# A minibinder at the helices of exodeoxyribonuclease 7 small subunit

The target was the exodeoxyribonuclease 7 small subunit from Eubacteriales.

Target sequence: MRILRRRTMDKKMTFEEANEKLEQTVKSMEDKSLTLQQSVDLYAEACELLAYCMKELDSYKGQIENINERIKQINSEEEQA

Starting binder: LMKSIRRFLRAVLRLVVIAKAIAEGEEPEGDEEIAEEMTIDEGIAILDKVLSMKSSPHVQNLAKFAKQALELQKSLMQ

Computed backbone of the complex, before any changes:
């Protein structure tokens, strides 16, 4: 069942894809003709996309901080040498 | 990756403007233009204000996640 493989378990959306979807969701939320129910649905989607993007950025943040710490150690070793 | 991070920031700042307008019972006015001029720190301050107000659970959830996103963005730009 190809549909079952695609629906709910594919969480490997890239940060860029999630970001694009978030932008579209926000544009939809800015529509002045939205009903209350449409707004509620878009808020929920926006919250989910925010959470996903934050998870991905948090992973990148850890990698960036690791690189910065290694650079500081290299600079410190040069001064001691 | 930096282009994607900037786009995410813009989207979050637009959410800040939307949340503020709804929490204050006002219609969003030029949401895109206001978000383009807003700083991360200004966005966080606005969301803190929104969170302190009595607003719908939808607005509260949106503001909470948007604030967390801005704080993460701020730490990445340091």

All structures and binding effects described here were predicted by computation, not measured.

## Target Tyr43, Leu22 and the hydrophobic face around Leu50

Introduced into the starting binder, Ile22Tyr/His58Trp lowered the predicted affinity. Binder Ile22 had rested against target Tyr43, and His58 against target Val40 and Tyr43. The variant could not be placed reliably. Two larger rings may have crowded this patch, but neither could be blamed alone.

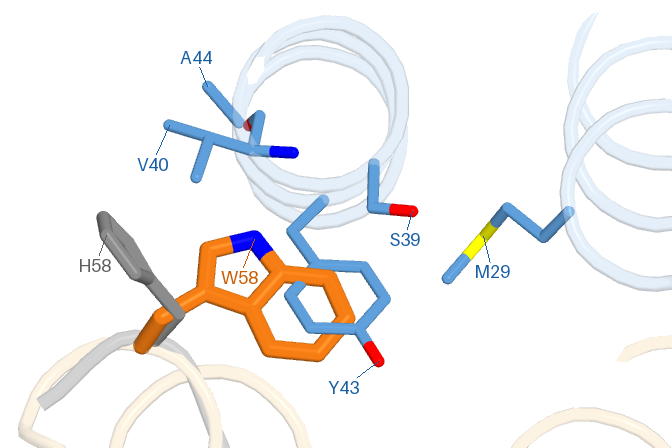
His58Trp overlaid on the earlier pose, with the old side chain gray, the new one orange and target residues, including Val40 and Tyr43, blue. Dashes in these pictures mark polar contacts in a single prediction; some don't hold up in repeat predictions, and the text doesn't count them.

The Ala11Asn variant was expected to bind more weakly than the running best, still the starting design. Ala11, in binder helix 1, had touched target Leu22. With no dependable model of the new complex, it was unclear why asparagine fared poorly in this setting.

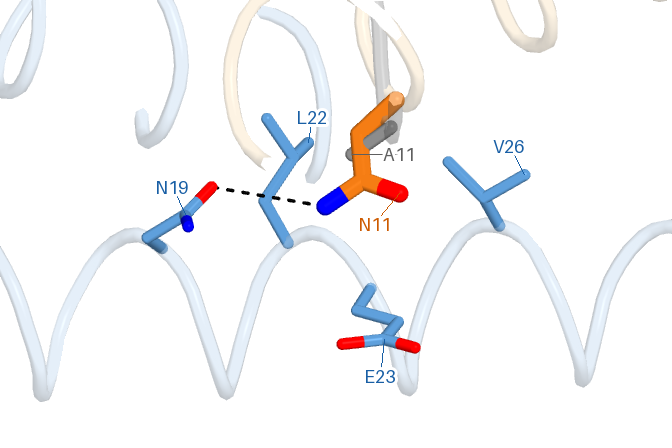
Ala11Asn beside target Asn19, Leu22, Glu23 and Val26.

According to the model, His58Ile likely had little effect on binding. Isoleucine kept the contact with target Tyr43 and gave up target Val40, suggesting that the histidine ring was dispensable. The starting design was retained.

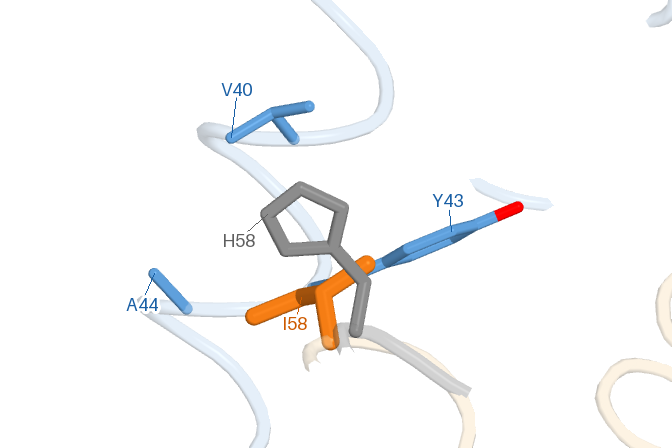
His58Ile near target Val40, Tyr43 and Ala44.

Placed in binder helix 4, Phe65Tyr improved the computed affinity and became the running best. Tyrosine lay against target Cys47, Leu50 and Met54, as phenylalanine had, but no longer touched Ala51. Either ring offered a broad surface to these nonpolar side chains, and the contacts did not explain the benefit of the hydroxyl.

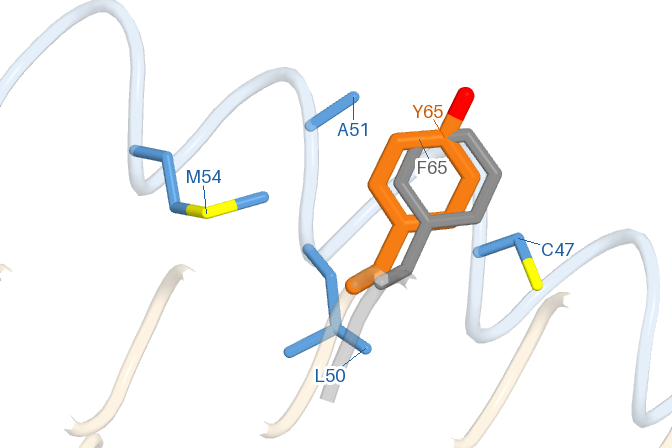
Phe65Tyr with target Cys47, Leu50, Ala51 and Met54.

The Phe8Arg/Ala11Glu variant was predicted to bind far more weakly than the running best. Binder Phe8 had sat among target Phe15, Leu22, Leu50, Cys53 and Leu57, with binder Ala11 also meeting Leu22. No convincing complex emerged. Burying charges probably cost them their surrounding water with little compensation, though the two effects were not separated.

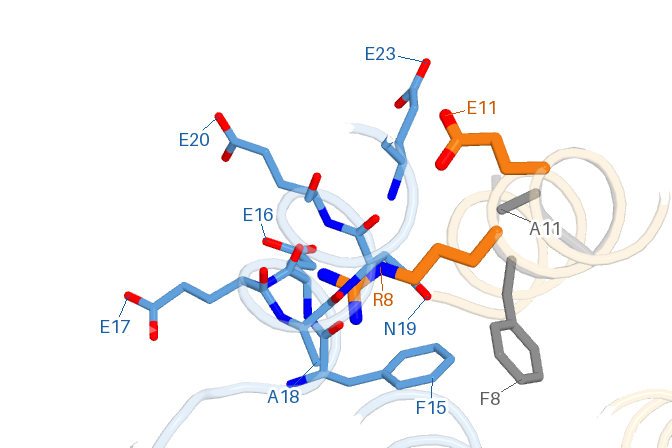
Phe8Arg/Ala11Glu overlaid on the earlier pose, near target Phe15, Glu16, Asn19 and Glu23.

In the model, Gly30Lys/Asn61Val left binding about the same, and it was not kept. Gly30, in a binder loop, had grazed target Glu30, whereas lysine found no lasting partner despite its complementary charge. At binder position 61, valine simply took over the contact with target Cys47.

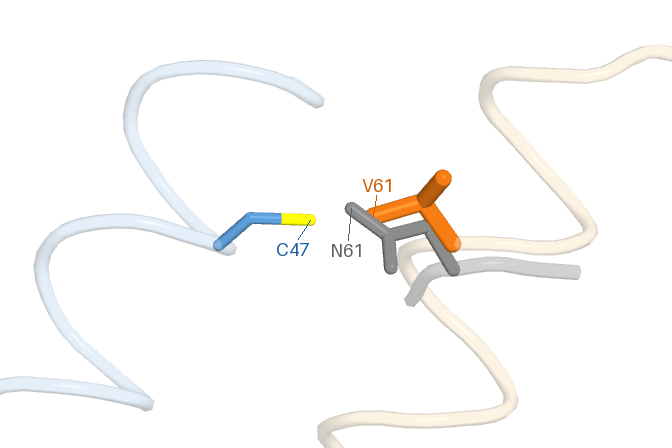
Asn61Val next to target Cys47.

## Target Val26, Met29 and Glu30

Introduced into binder helix 1, Ile18Lys severely compromised the predicted affinity. Isoleucine had lain against target Met29 and Glu30, and the variant had no trustworthy placement. Lysine might in principle have paired with the glutamate, but losing branched, nonpolar packing against the methionine plausibly mattered more.

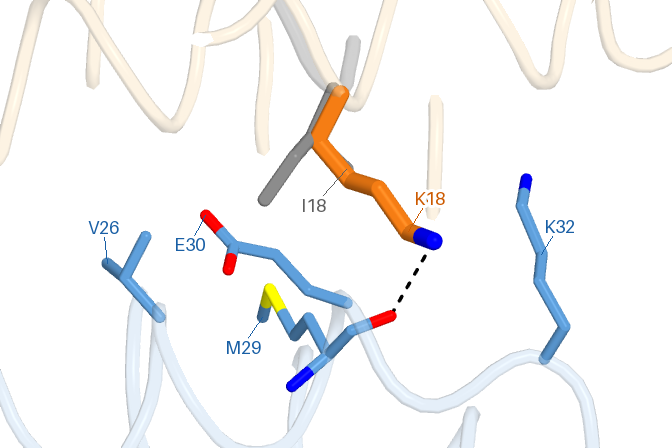
Ile18Lys with target Val26, Met29, Glu30 and Lys32.

The Arg14His variant was expected to bind on par with the running best. Histidine preserved the packing against target Val26 and replaced a salt bridge to target Glu30 with packing and a hydrogen bond. Binder Glu29 also gained a salt bridge to target Lys32. These exchanges may have balanced out, and Arg14 stayed.

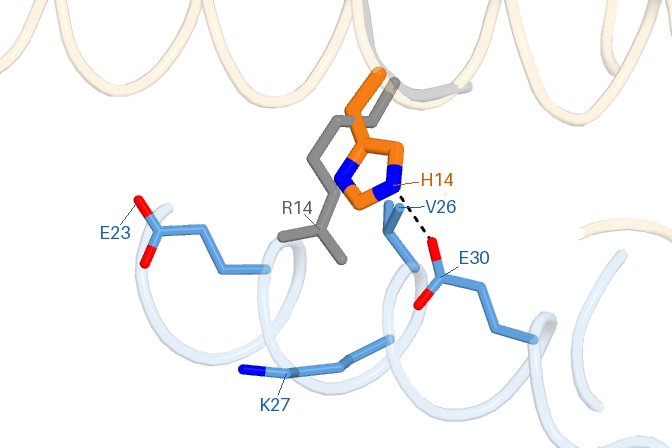
Arg14His among target Glu23, Val26, Lys27 and Glu30.

## Target Met54 and Leu22

The calculations indicated that Ile22Leu/Ala69Ile likely diminished binding greatly. Binder Ile22 had contacted target Tyr43, and binder Ala69 target Met54. No reliable structure resulted. Isoleucine may have needed more room than alanine occupied, although the reshaped side chain at position 22 could also have contributed.

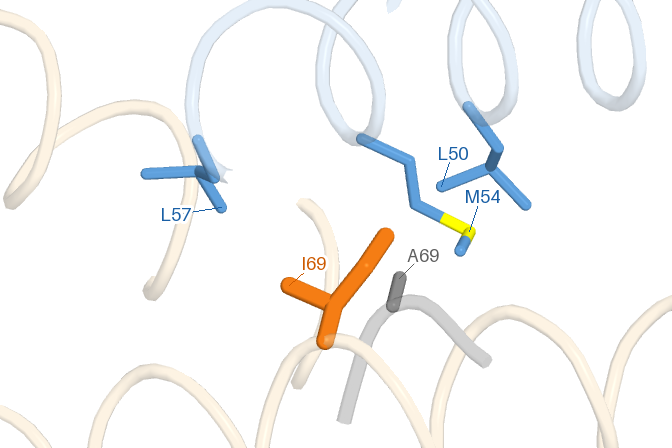
Ala69Ile near target Leu50, Met54 and Leu57.

Introduced together, Pro28Asp/Tyr65Ala sharply reduced the computed affinity. Pro28, in a binder loop, had made no persistent target contact, while Tyr65 had covered target Cys47, Leu50 and Met54. The new binding geometry was uncertain. Loss of the aromatic surface was the simplest explanation, but removing proline might also have loosened the loop.

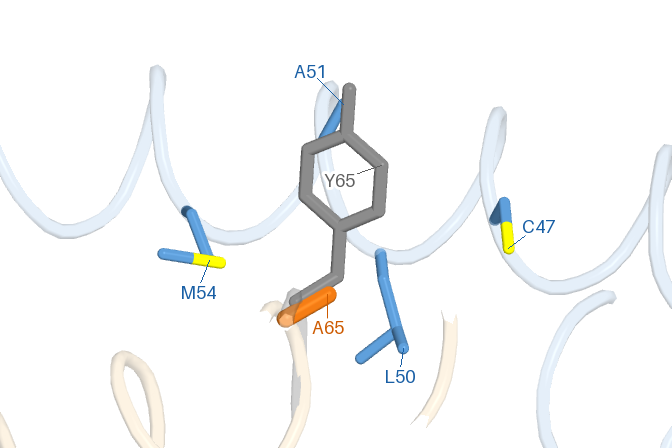
Tyr65Ala facing target Cys47, Leu50, Ala51 and Met54.

The Ala11Arg/Gly30Glu variant was predicted to bind much more weakly than the running best. It yielded no credible arrangement on the target. Arginine put a long, charged chain where alanine had met target Leu22, and the new binder glutamate risked repulsion from target Glu30, which glycine had only brushed. Either could have hurt.

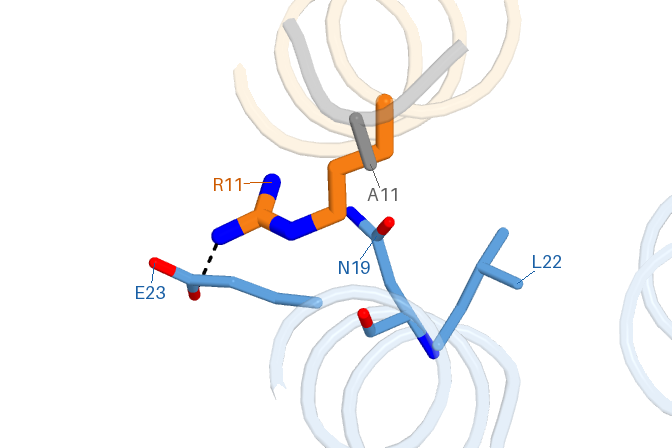
Ala11Arg beside target Asn19, Leu22 and Glu23.

## The edges near target Glu30, Cys47 and Asn19

By the model's account, Ile18Phe/His58Val likely weakened binding. Phenylalanine kept target Met29 and Glu30 and also reached Tyr43, while valine retained target Tyr43 but lost Val40. Farther away, binder Ser4 lost its hydrogen bond to target Glu16. Since His58Ile had shed Val40 without evident cost, the larger ring may have shifted helix 1, but it was not tested alone.

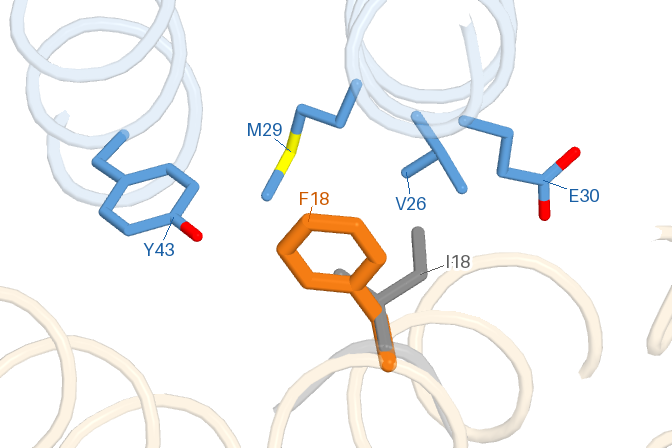
Ile18Phe with target Val26, Met29, Glu30 and Tyr43.

In the binder loop, Gly30Asn conserved the predicted affinity and was not carried forward. Glycine's glancing contact with target Glu30 disappeared, and binder Asp31 settled against that residue instead. Asparagine itself had no regular partner, consistent with a minor role for this position.

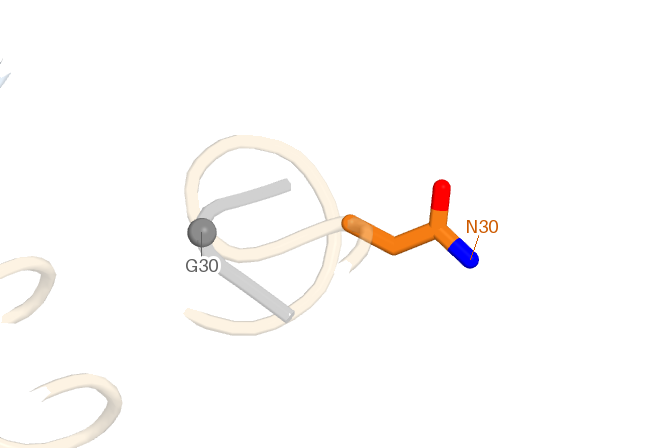
Gly30Asn with the old binder overlaid on the new pose and no target residue near enough to draw.

The Ile5Gln/Asp31Val variant was expected to bind more strongly than the running best, and replaced it. Binder Ile5 had packed against target Leu57, whereas glutamine only skimmed target Phe15 and Leu57. In binder helix 2, Asp31 had lacked a stable contact, but valine leaned on target Glu30. Binder Glu29 gained a salt bridge to target Lys32 as binder Arg14 lost its bridge to Glu30. Removing a negative charge near the target glutamate plausibly helped, although neither substitution was isolated.

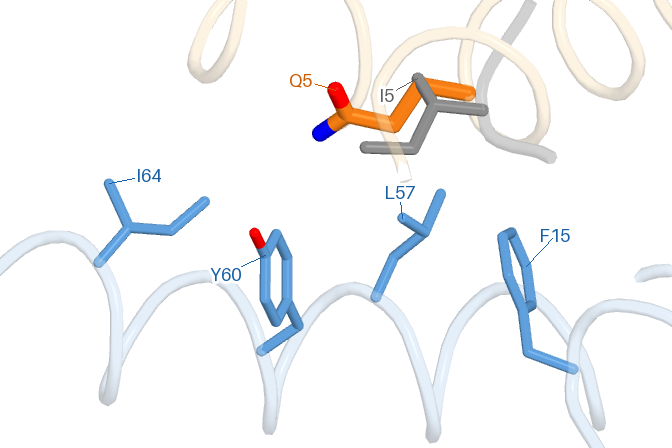
Ile5Gln near target Phe15, Leu57, Tyr60 and Ile64.

The model suggested that Ile22Ala/Asn61Gln enhanced binding, making this variant the running best. Binder Ile22 by then made only slight contact with target Tyr43, as did alanine, and glutamine met target Cys47 as asparagine had. Binder Glu27 gained contact with target Lys32, but the contacts at the substituted sites did not explain the improvement.

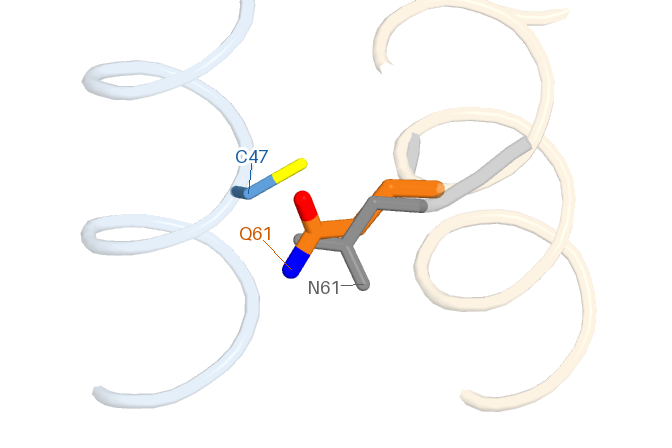
Asn61Gln next to target Cys47.

Added to that binder, Ala11Asn/Gln73Leu improved the predicted affinity, and both substitutions were kept. Where alanine had touched only target Leu22, asparagine contacted Leu22 and Glu23 and hydrogen-bonded to the backbone of target Asn19. Binder position 73 grazed target Leu57 both before and after. Binder Ser4 and Arg7 gained packing against target Glu16 and Glu20, respectively. The hydrogen bond offered an attractive explanation, yet Ala11Asn alone had been unfavorable in the starting design. Its value may therefore have depended on Leu73 or on the substitutions accumulated in between.

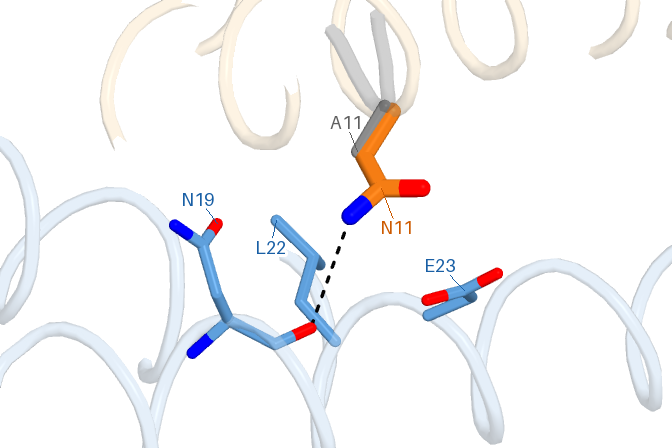
Ala11Asn with target Asn19, Leu22 and Glu23.

## The interface as a whole

The best design carried Ile5Gln/Ala11Asn/Ile22Ala/Asp31Val/Asn61Gln/Phe65Tyr/Gln73Leu and was predicted to bind far better than the start, with a confidently modelled interface.

Final binder: LMKSQRRFLRNVLRLVVIAKAAAEGEEPEGVEEIAEEMTIDEGIAILDKVLSMKSSPHVQQLAKYAKQALELLKSLMQ

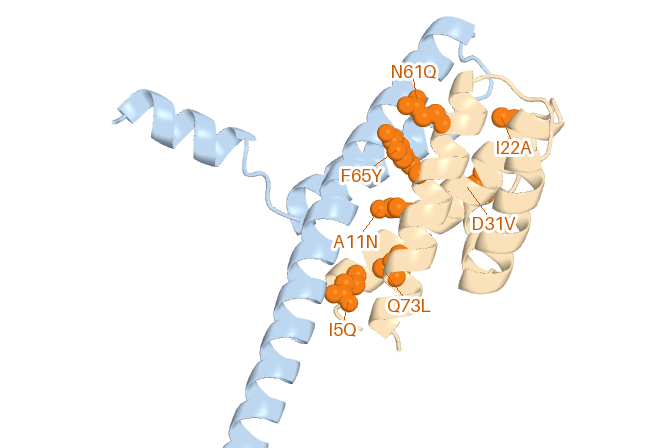
The final complex, with the target pale blue, the binder pale orange and side chains that differ from the start as orange spheres.

The predictions favored a nonpolar core supplied by binder helices 1 and 4. Aromatic residues suited two binder sites: Phe8 among target Phe15, Leu22, Leu50, Cys53 and Leu57, and position 65, preferably tyrosine, over target Cys47 and Leu50. Aliphatic side chains filled out the surface, with binder Leu15 and Ile18 on target Met29, Val59 and Leu62 on target Tyr43, and Leu72 and Leu76 on target Leu57.

Around that core, the favored design matched binder Ser4 and Asn11 to target Asn19, binder Arg7 and Arg14 to target Glu23, and binder Glu29 to target Lys32, while placing uncharged Val31 beside target Glu30. Binder positions 14, 30, 58 and 61 tolerated some variation.

The predictions argued directly against lysine at binder position 18. Less certainly, because the substitutions came in pairs, they argued against charge at 8 or 11, extra bulk at 18, 22 or 69, and removal of the ring at 65.